User: The target is a MerR family DNA-binding transcriptional regulator from Staphylococcus, possibly just one domain of it.

Target: MNTKEVVEFMGLSQDTLRYYEKVGAIPPVERNQNGYRDYRTNDLNWIYLVKNLRLAGVKIELLIEFCKLGQLPSNEDTQQRQKEIRNEQLSELDAKLEVMHKA

Starting minibinder, 69 residues: MTIEEQKLLTEGLINFFIAAKEYVAEEVEENDLTEEEIEELESKAFNPEGAPEDVFSGKVKELFKRVNQ

Folding the sequences together gives this model.
């Protein structure tokens, strides 16, 4: 799937897709023989994950770390750090909820 | 999207990813899969819309579909 098709399918801009790859929020996308990005199903799955975590308010810095961990072998240490990222975001959302109730 | 919906999406997607990655790792360890078979396994396991109910709940799945229309 080329970049234009991904833009249409995901509802993300080309600049957003390039930014995610540049900063490491998604893994590097392989290029075809002509030097154009060739998005495979696993790339689409990563983009969906990142898109939705961004919609939930997860900061880009946390997503960069989450992606890096996701490219490492699955073990107790990588899973624990990913759970810590989850819990950090949930705590930030709970804190926002508390502020709204006191306002 | 409400803060409660943001929590559901955060928890649901991160738990889903962790579970899917563990499942793939176990399948790869227990079987002699080709690179093509591993790619197919990953493509299915990391698809949130295709995930089993015990991995990705119907409520989170509905929210995911709604925000990604």
């Amino acid at each position: 799937m080329n970049t234009k098709e991904v833009v249409e399918f995901m509802g993300l801009s080309q600049d957003t897709l390039r930014y995610y790859e540049k900063v490491g929020a998604i893994p590097p996308v392989e290029r075809n023989q002509n030097g154009y990005r060739d998005y495979r199903t696993n790339d689409l799955n990563w983009i969906y994950l990142v898109k939705n975590l961004r919609l939930a308010g997860v900061k880009i810095e946390l997503l960069i770390e989450f992606c890096k961990l996701g490219q490492l072998p699955s073990n107790e240490d990588t899973q624990q750090r990913q759970k810590e990222i989850r819990n950090e975001q949930l705590s930030e959302l709970d804190a926002k909820l508390e502020v709204m109730h006191k306002a | 999207m409400t803060i409660e919906e943001q929590k559901l999406l955060t928890e649901g997607l991160i738990n889903f990813f962790i579970a899917a990655k563990e499942y793939v790792a176990e399948e790869v360890e227990e079987n002699d899969l080709t690179e093509e078979e591993i790619e197919e396994l990953e493509s299915k396991a990391f698809n949130p819309e295709g995930a089993p109910e015990d991995v990705f709940s119907g409520k989170v799945k509905e929210l995911f579909k709604r925000v990604n229309q």

Where is the site?

Model: It is a mostly helical surface, with nonpolar target residues such as L49, L53, F66 and L93 among polar ones such as N52 and R86. The binder's first helix makes most of the contacts. All structures and binding effects here are predictions from modelled interfaces, not measurements.

User: In each candidate, the swaps are on the binder and the residues they touch are on the target. The best design so far is the reference. F64, in helix 3, rests against Y48 and N52. What does F64->L do to predicted affinity?

Model: It raises it, making this the reference. Leucine keeps both partners and may fit more easily than the ring, though small contact shifts elsewhere blur the cause.

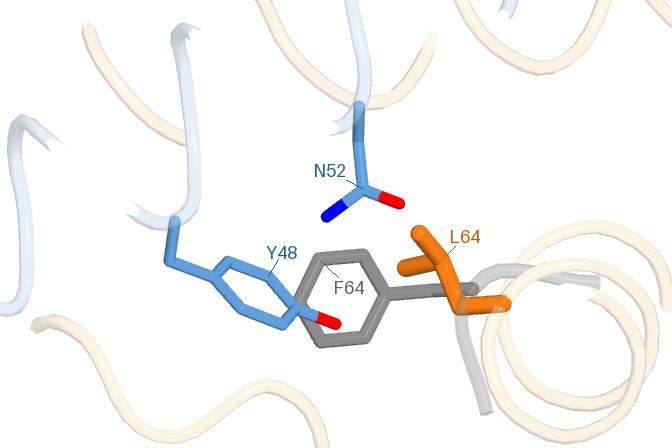
F64->L beside target Y48 and N52, with the old side chain gray, the new one orange and target residues blue. In every panel, a dashed line is a polar contact in that particular model; a bond that most other predictions lack is treated as absent in the text.

User: F17, in helix 1, meets W46, L49 and F66. Does F17->W make a better or worse binder?

Model: Neither; predicted binding is comparable. Tryptophan also reaches target N45, but extra bulk seems to earn nothing here.

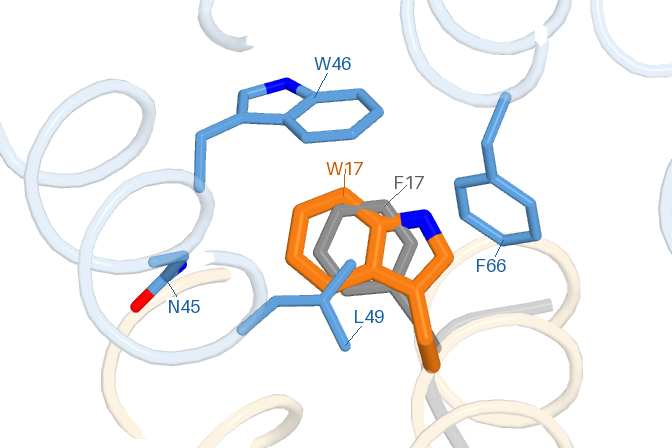
F17->W with target N45, W46, L49 and F66.

User: E4, early in helix 1, only grazes L97. Does E4->D enhance affinity?

Model: No, it is predicted to be similar. The shorter acid still just brushes target L97, suggesting a peripheral position.

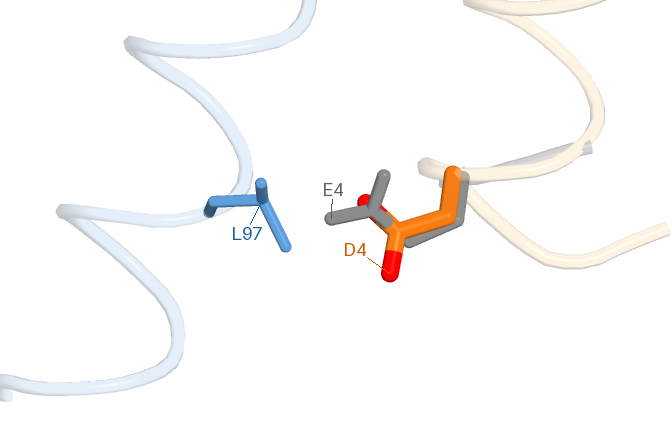
E4->D near target L97.

User: I3 touches L93, K96, L97 and M100; T10 touches Q89 and L90; V67 touches L55. With I3->V, T10->E and V67->A, does binding match, exceed or fall short of the reference?

Model: It is predicted to fall far short, with no reliable placement on the target. Trimming two nonpolar side chains and putting a charge near target leucines could each hurt, but their effects can't be separated.

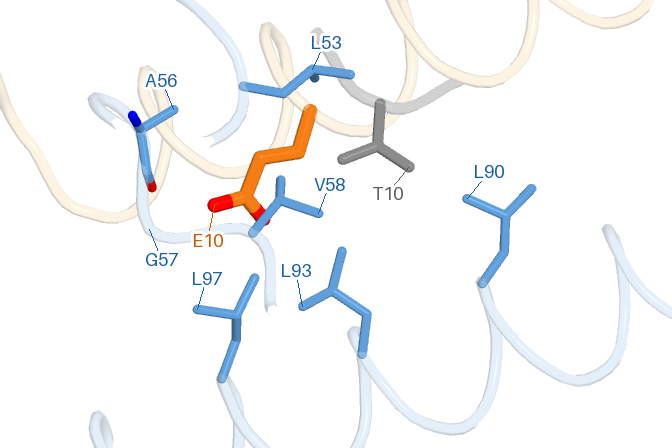
T10->E with target residues including A56, V58, L90 and L93.

User: Q6 contacts A56 and L93, N15 hydrogen-bonds to R86, and A25 skims S74. Is combining Q6->F, N15->D and A25->K favourable?

Model: No, the prediction is unfavourable. D15 forms a salt bridge with target R86 and K25 bonds to the backbone of S74, but F6 loses L93, and binder M1 loses L55. Those losses may outweigh the gains, though no single swap can be blamed.

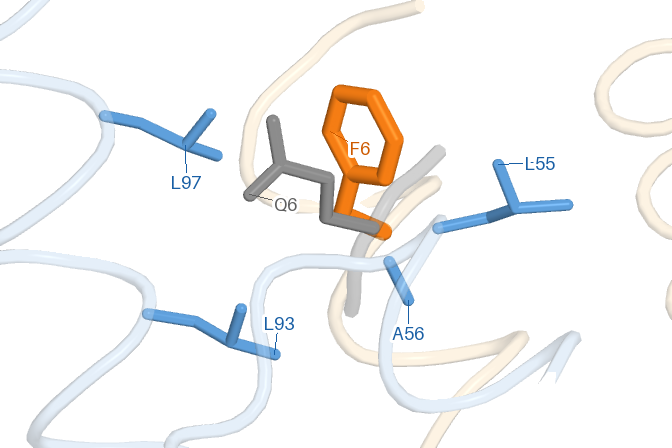
Q6->F with target L55, A56, L93 and L97.

User: Back to F17, against W46, L49 and F66. What does F17->Q do to affinity?

Model: Predicted affinity rises, and this becomes the reference. Glutamine keeps all three partners, while binder L13 gains target L49 and K21 bonds to the backbone of L72, though a couple of other contacts disappear. A slimmer side chain may let the helix settle closer than either ring does.

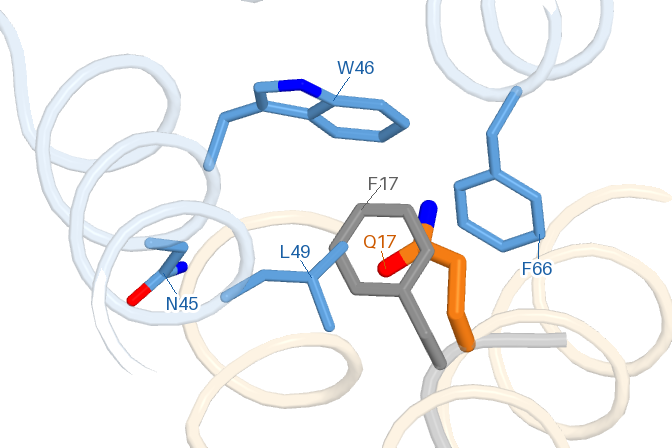
F17->Q with target N45, W46, L49 and F66.

User: Q6 touches A56 and L93, I18 lies against Q82 and K83, and E39, in helix 2, pairs with R40. Do Q6->G, I18->E and E39->D make a better or worse binder?

Model: Much worse in the prediction, with no trustworthy bound arrangement. Glycine can destabilize a helix and glutamate replaces a nonpolar contact, but neither is tested alone.

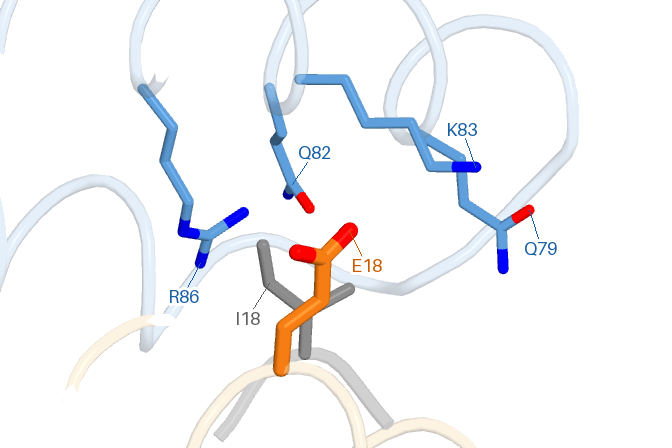
I18->E with target Q79, Q82, K83 and R86.

User: N68, in helix 3, hydrogen-bonds to K51 and N52. Does N68->W enhance affinity?

Model: No, predicted affinity is greatly diminished. The ring leans on target F9, M10 and Y48, but both hydrogen bonds vanish, and binder M1 loses L55. This spot probably needs a compact polar group.

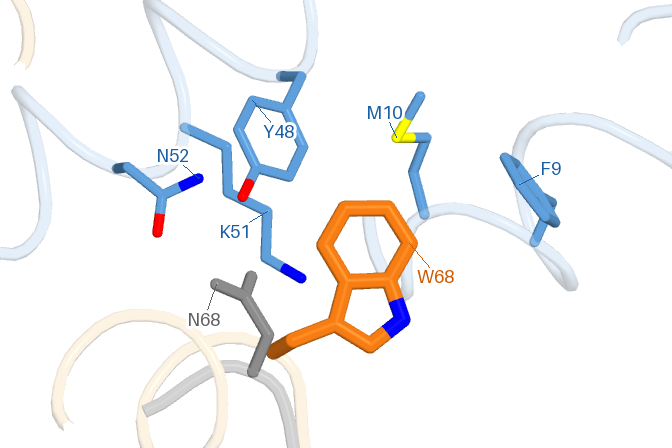
N68->W with target F9, M10, Y48, K51 and N52.

User: A25, in helix 1, hardly reaches S74. How does A25->K alone compare with the reference?

Model: It retains the predicted binding. Lysine touches target S74 and bonds to its backbone, but such edge bonds probably gain little over bonds to water. This also points suspicion at its two earlier companions.

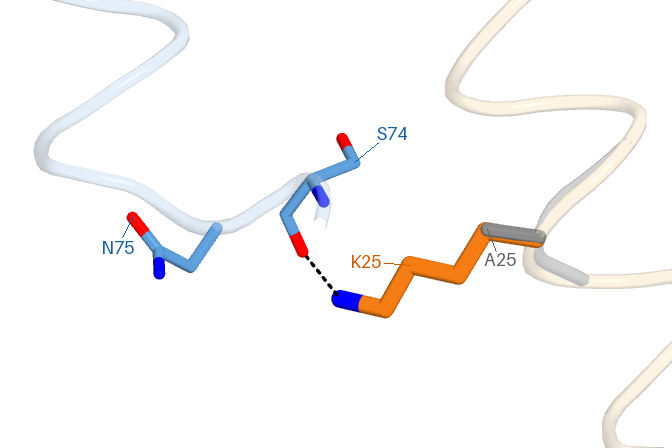
A25->K near target S74 and N75.

User: E22, in the same helix, brushes S74 and Q79. Is E22->Q favourable?

Model: It is predicted to be neutral. Glutamine hydrogen-bonds to both, perhaps again only replacing water.

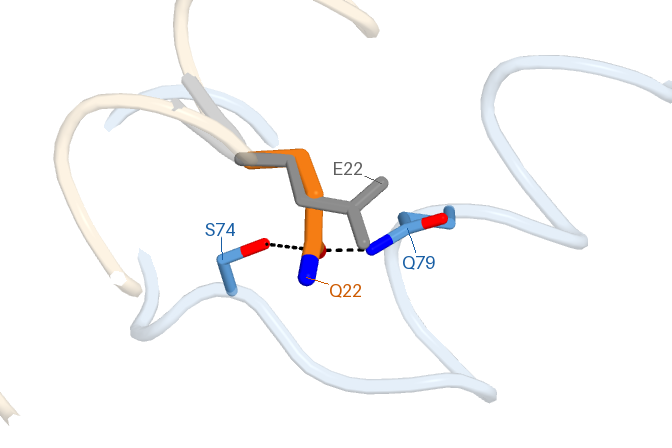
E22->Q with target S74 and Q79.

User: E4 has just that faint contact with L97. What does E4->K do to affinity?

Model: Nothing meaningful is predicted. Lysine has no lasting target contact, so charge here appears unimportant.

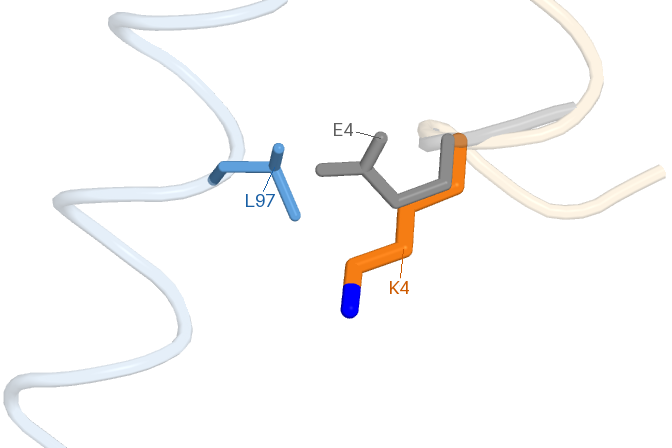
E4->K near target L97.

User: M1, at the binder's tip, touches L55; I14 meets L53, F66 and R86; L64 meets Y48 and N52. Better or worse with M1->N, I14->E and L64->D?

Model: Predicted binding is far worse, and the binder finds no convincing position. Three nonpolar contacts turn polar at once. Burying an acid beside target L53 and F66 is a plausible cost, but that swap isn't isolated.

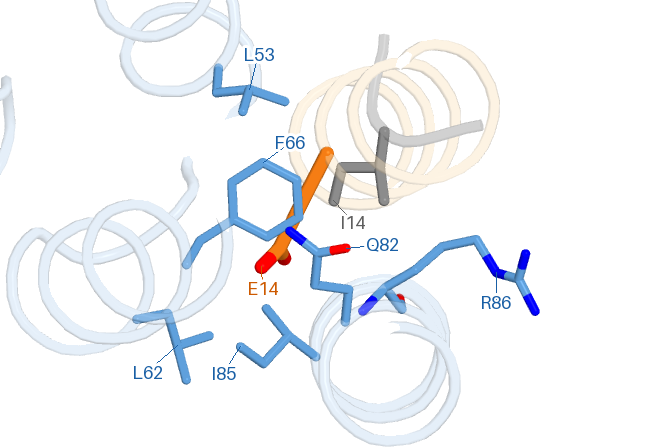
I14->E, laid onto the earlier design's pose, with target residues including L53, F66 and R86.

User: L13, in helix 1, sits against L49, N52 and L53. Does L13->F enhance affinity?

Model: No, the modelled affinity is comparable. The ring adds target Y48 while binder V67 loses L55, possibly an even trade.

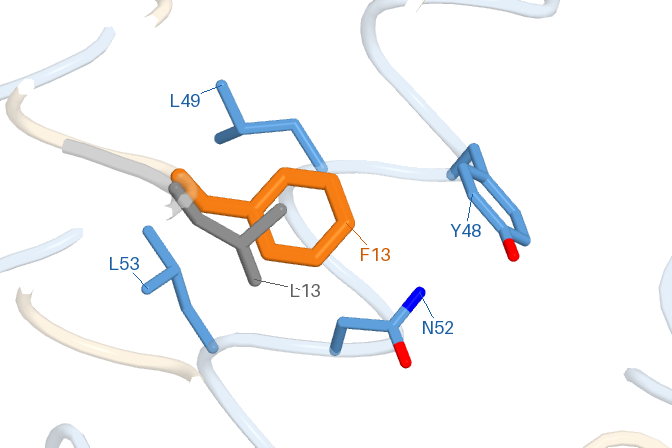
L13->F with target Y48, L49, N52 and L53.

User: T10 touches Q89 and L90. S43, in helix 2, touches T41 and makes backbone hydrogen bonds with N42 and N45. F56, in a loop, has no regular partner. How does a candidate with T10->I, S43->D and F56->I compare?

Model: It exceeds the reference in predicted binding, and all three swaps carry forward. I10 adds target A56 and V58, D43 keeps T41 and N45 but loses N42, and I56 stays off the interface. Isoleucine filling a nonpolar patch is a likely explanation, though the credit belongs to the set.

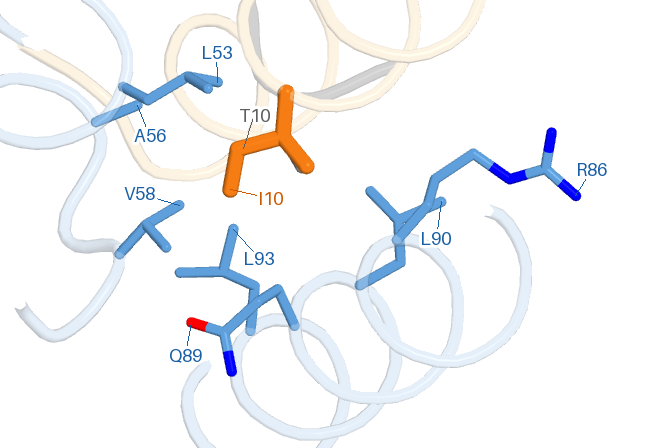
T10->I with target residues including A56, V58, Q89 and L90.

User: A25 still only skims S74. Is A25->K favourable on this reference?

Model: The prediction is neutral again. The bond to the backbone of target S74 returns, and binder E22 bonds to Q79, without evident benefit.

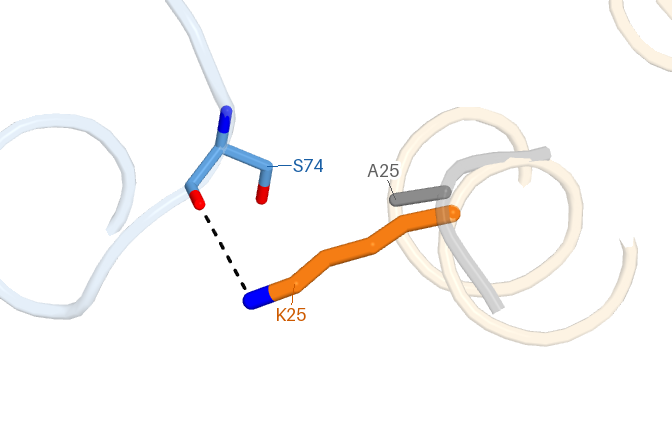
A25->K beside target S74.

User: E22 lightly touches S74 and Q79. What does E22->A do to affinity?

Model: Predicted affinity holds steady. Alanine grazes the same pair, and with glutamine also neutral, this side chain seems dispensable.

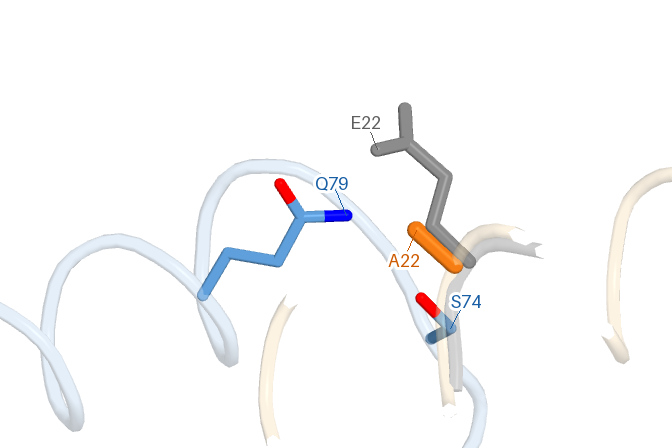
E22->A with target S74 and Q79.

User: E39 has its salt bridge to R40. Better or worse with E39->D alone?

Model: Neither, by the prediction. The shorter acid loses the bridge, which apparently contributes little. That makes Q6->G or I18->E the likelier cause of the earlier drop.

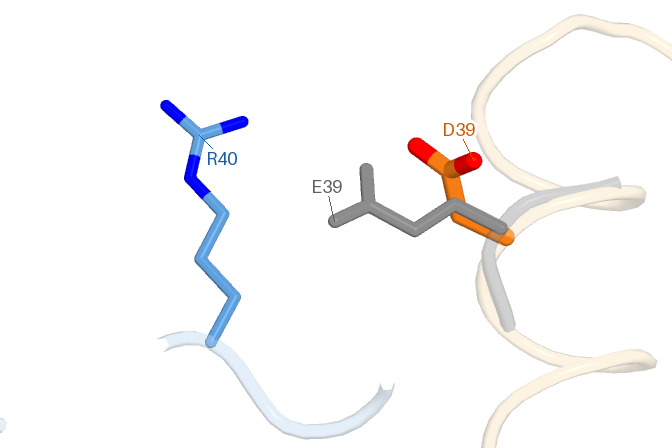
E39->D near target R40.

User: Does E39->R, replacing that same partner of R40 with a like charge, enhance affinity?

Model: No, predicted binding is comparable. Arginine holds no stable target contact and can presumably turn toward solvent.

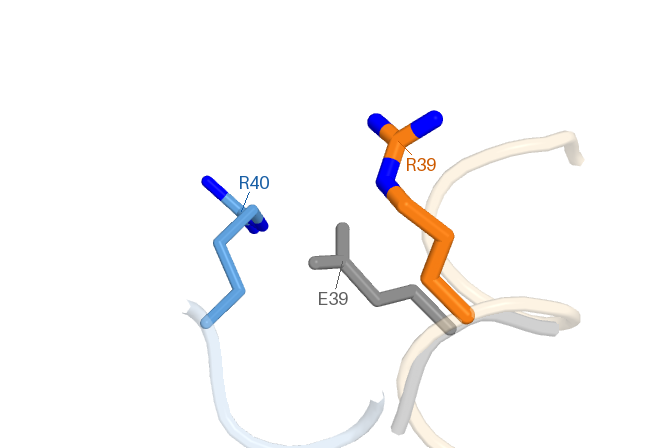
E39->R near target R40.

User: Which design is best overall?

Model: The one carrying F64->L, F17->Q, T10->I, S43->D and F56->I. It has a confidently modelled interface and far better predicted binding than the start.

Final sequence: MTIEEQKLLIEGLINFQIAAKEYVAEEVEENDLTEEEIEELEDKAFNPEGAPEDVISGKVKELLKRVNQ

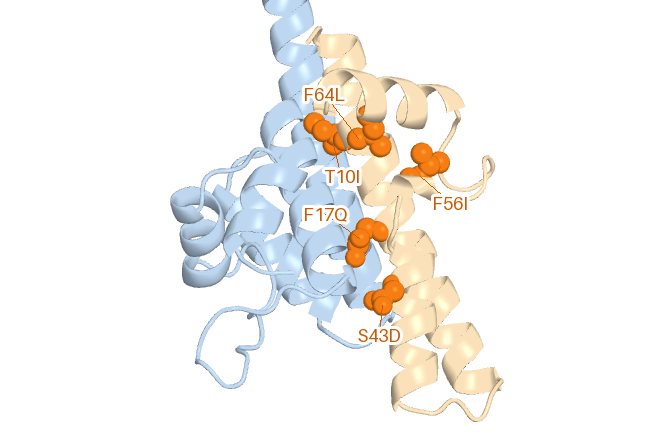
The final complex, target pale blue and binder pale orange, with side chains changed from the start as orange spheres.

User: What does this target want from a binder?

Model: The predictions favor a nonpolar stripe along binder helix 1: I3 against target L93 and L97, I10 against A56, V58 and L90, L13 and I14 around L53, and I18 against Q82 and K83. Apart from position 13, which also accepts phenylalanine, the evidence comes from contacts and combined swaps. They favor glutamine over rings at binder position 17, leucine over phenylalanine at 64, and a compact hydrogen-bonding N68 facing target K51 and N52.

The best design also keeps binder K7 paired with target D94, N15 with R86, and K21 with the backbone of G70 and L72. Binder positions 4, 22, 25 and 39 tolerate change without predicted gain. The predictions argue against tryptophan at 68 and, less certainly, against acids at 10, 14, 18 or 64 and glycine or phenylalanine at 6.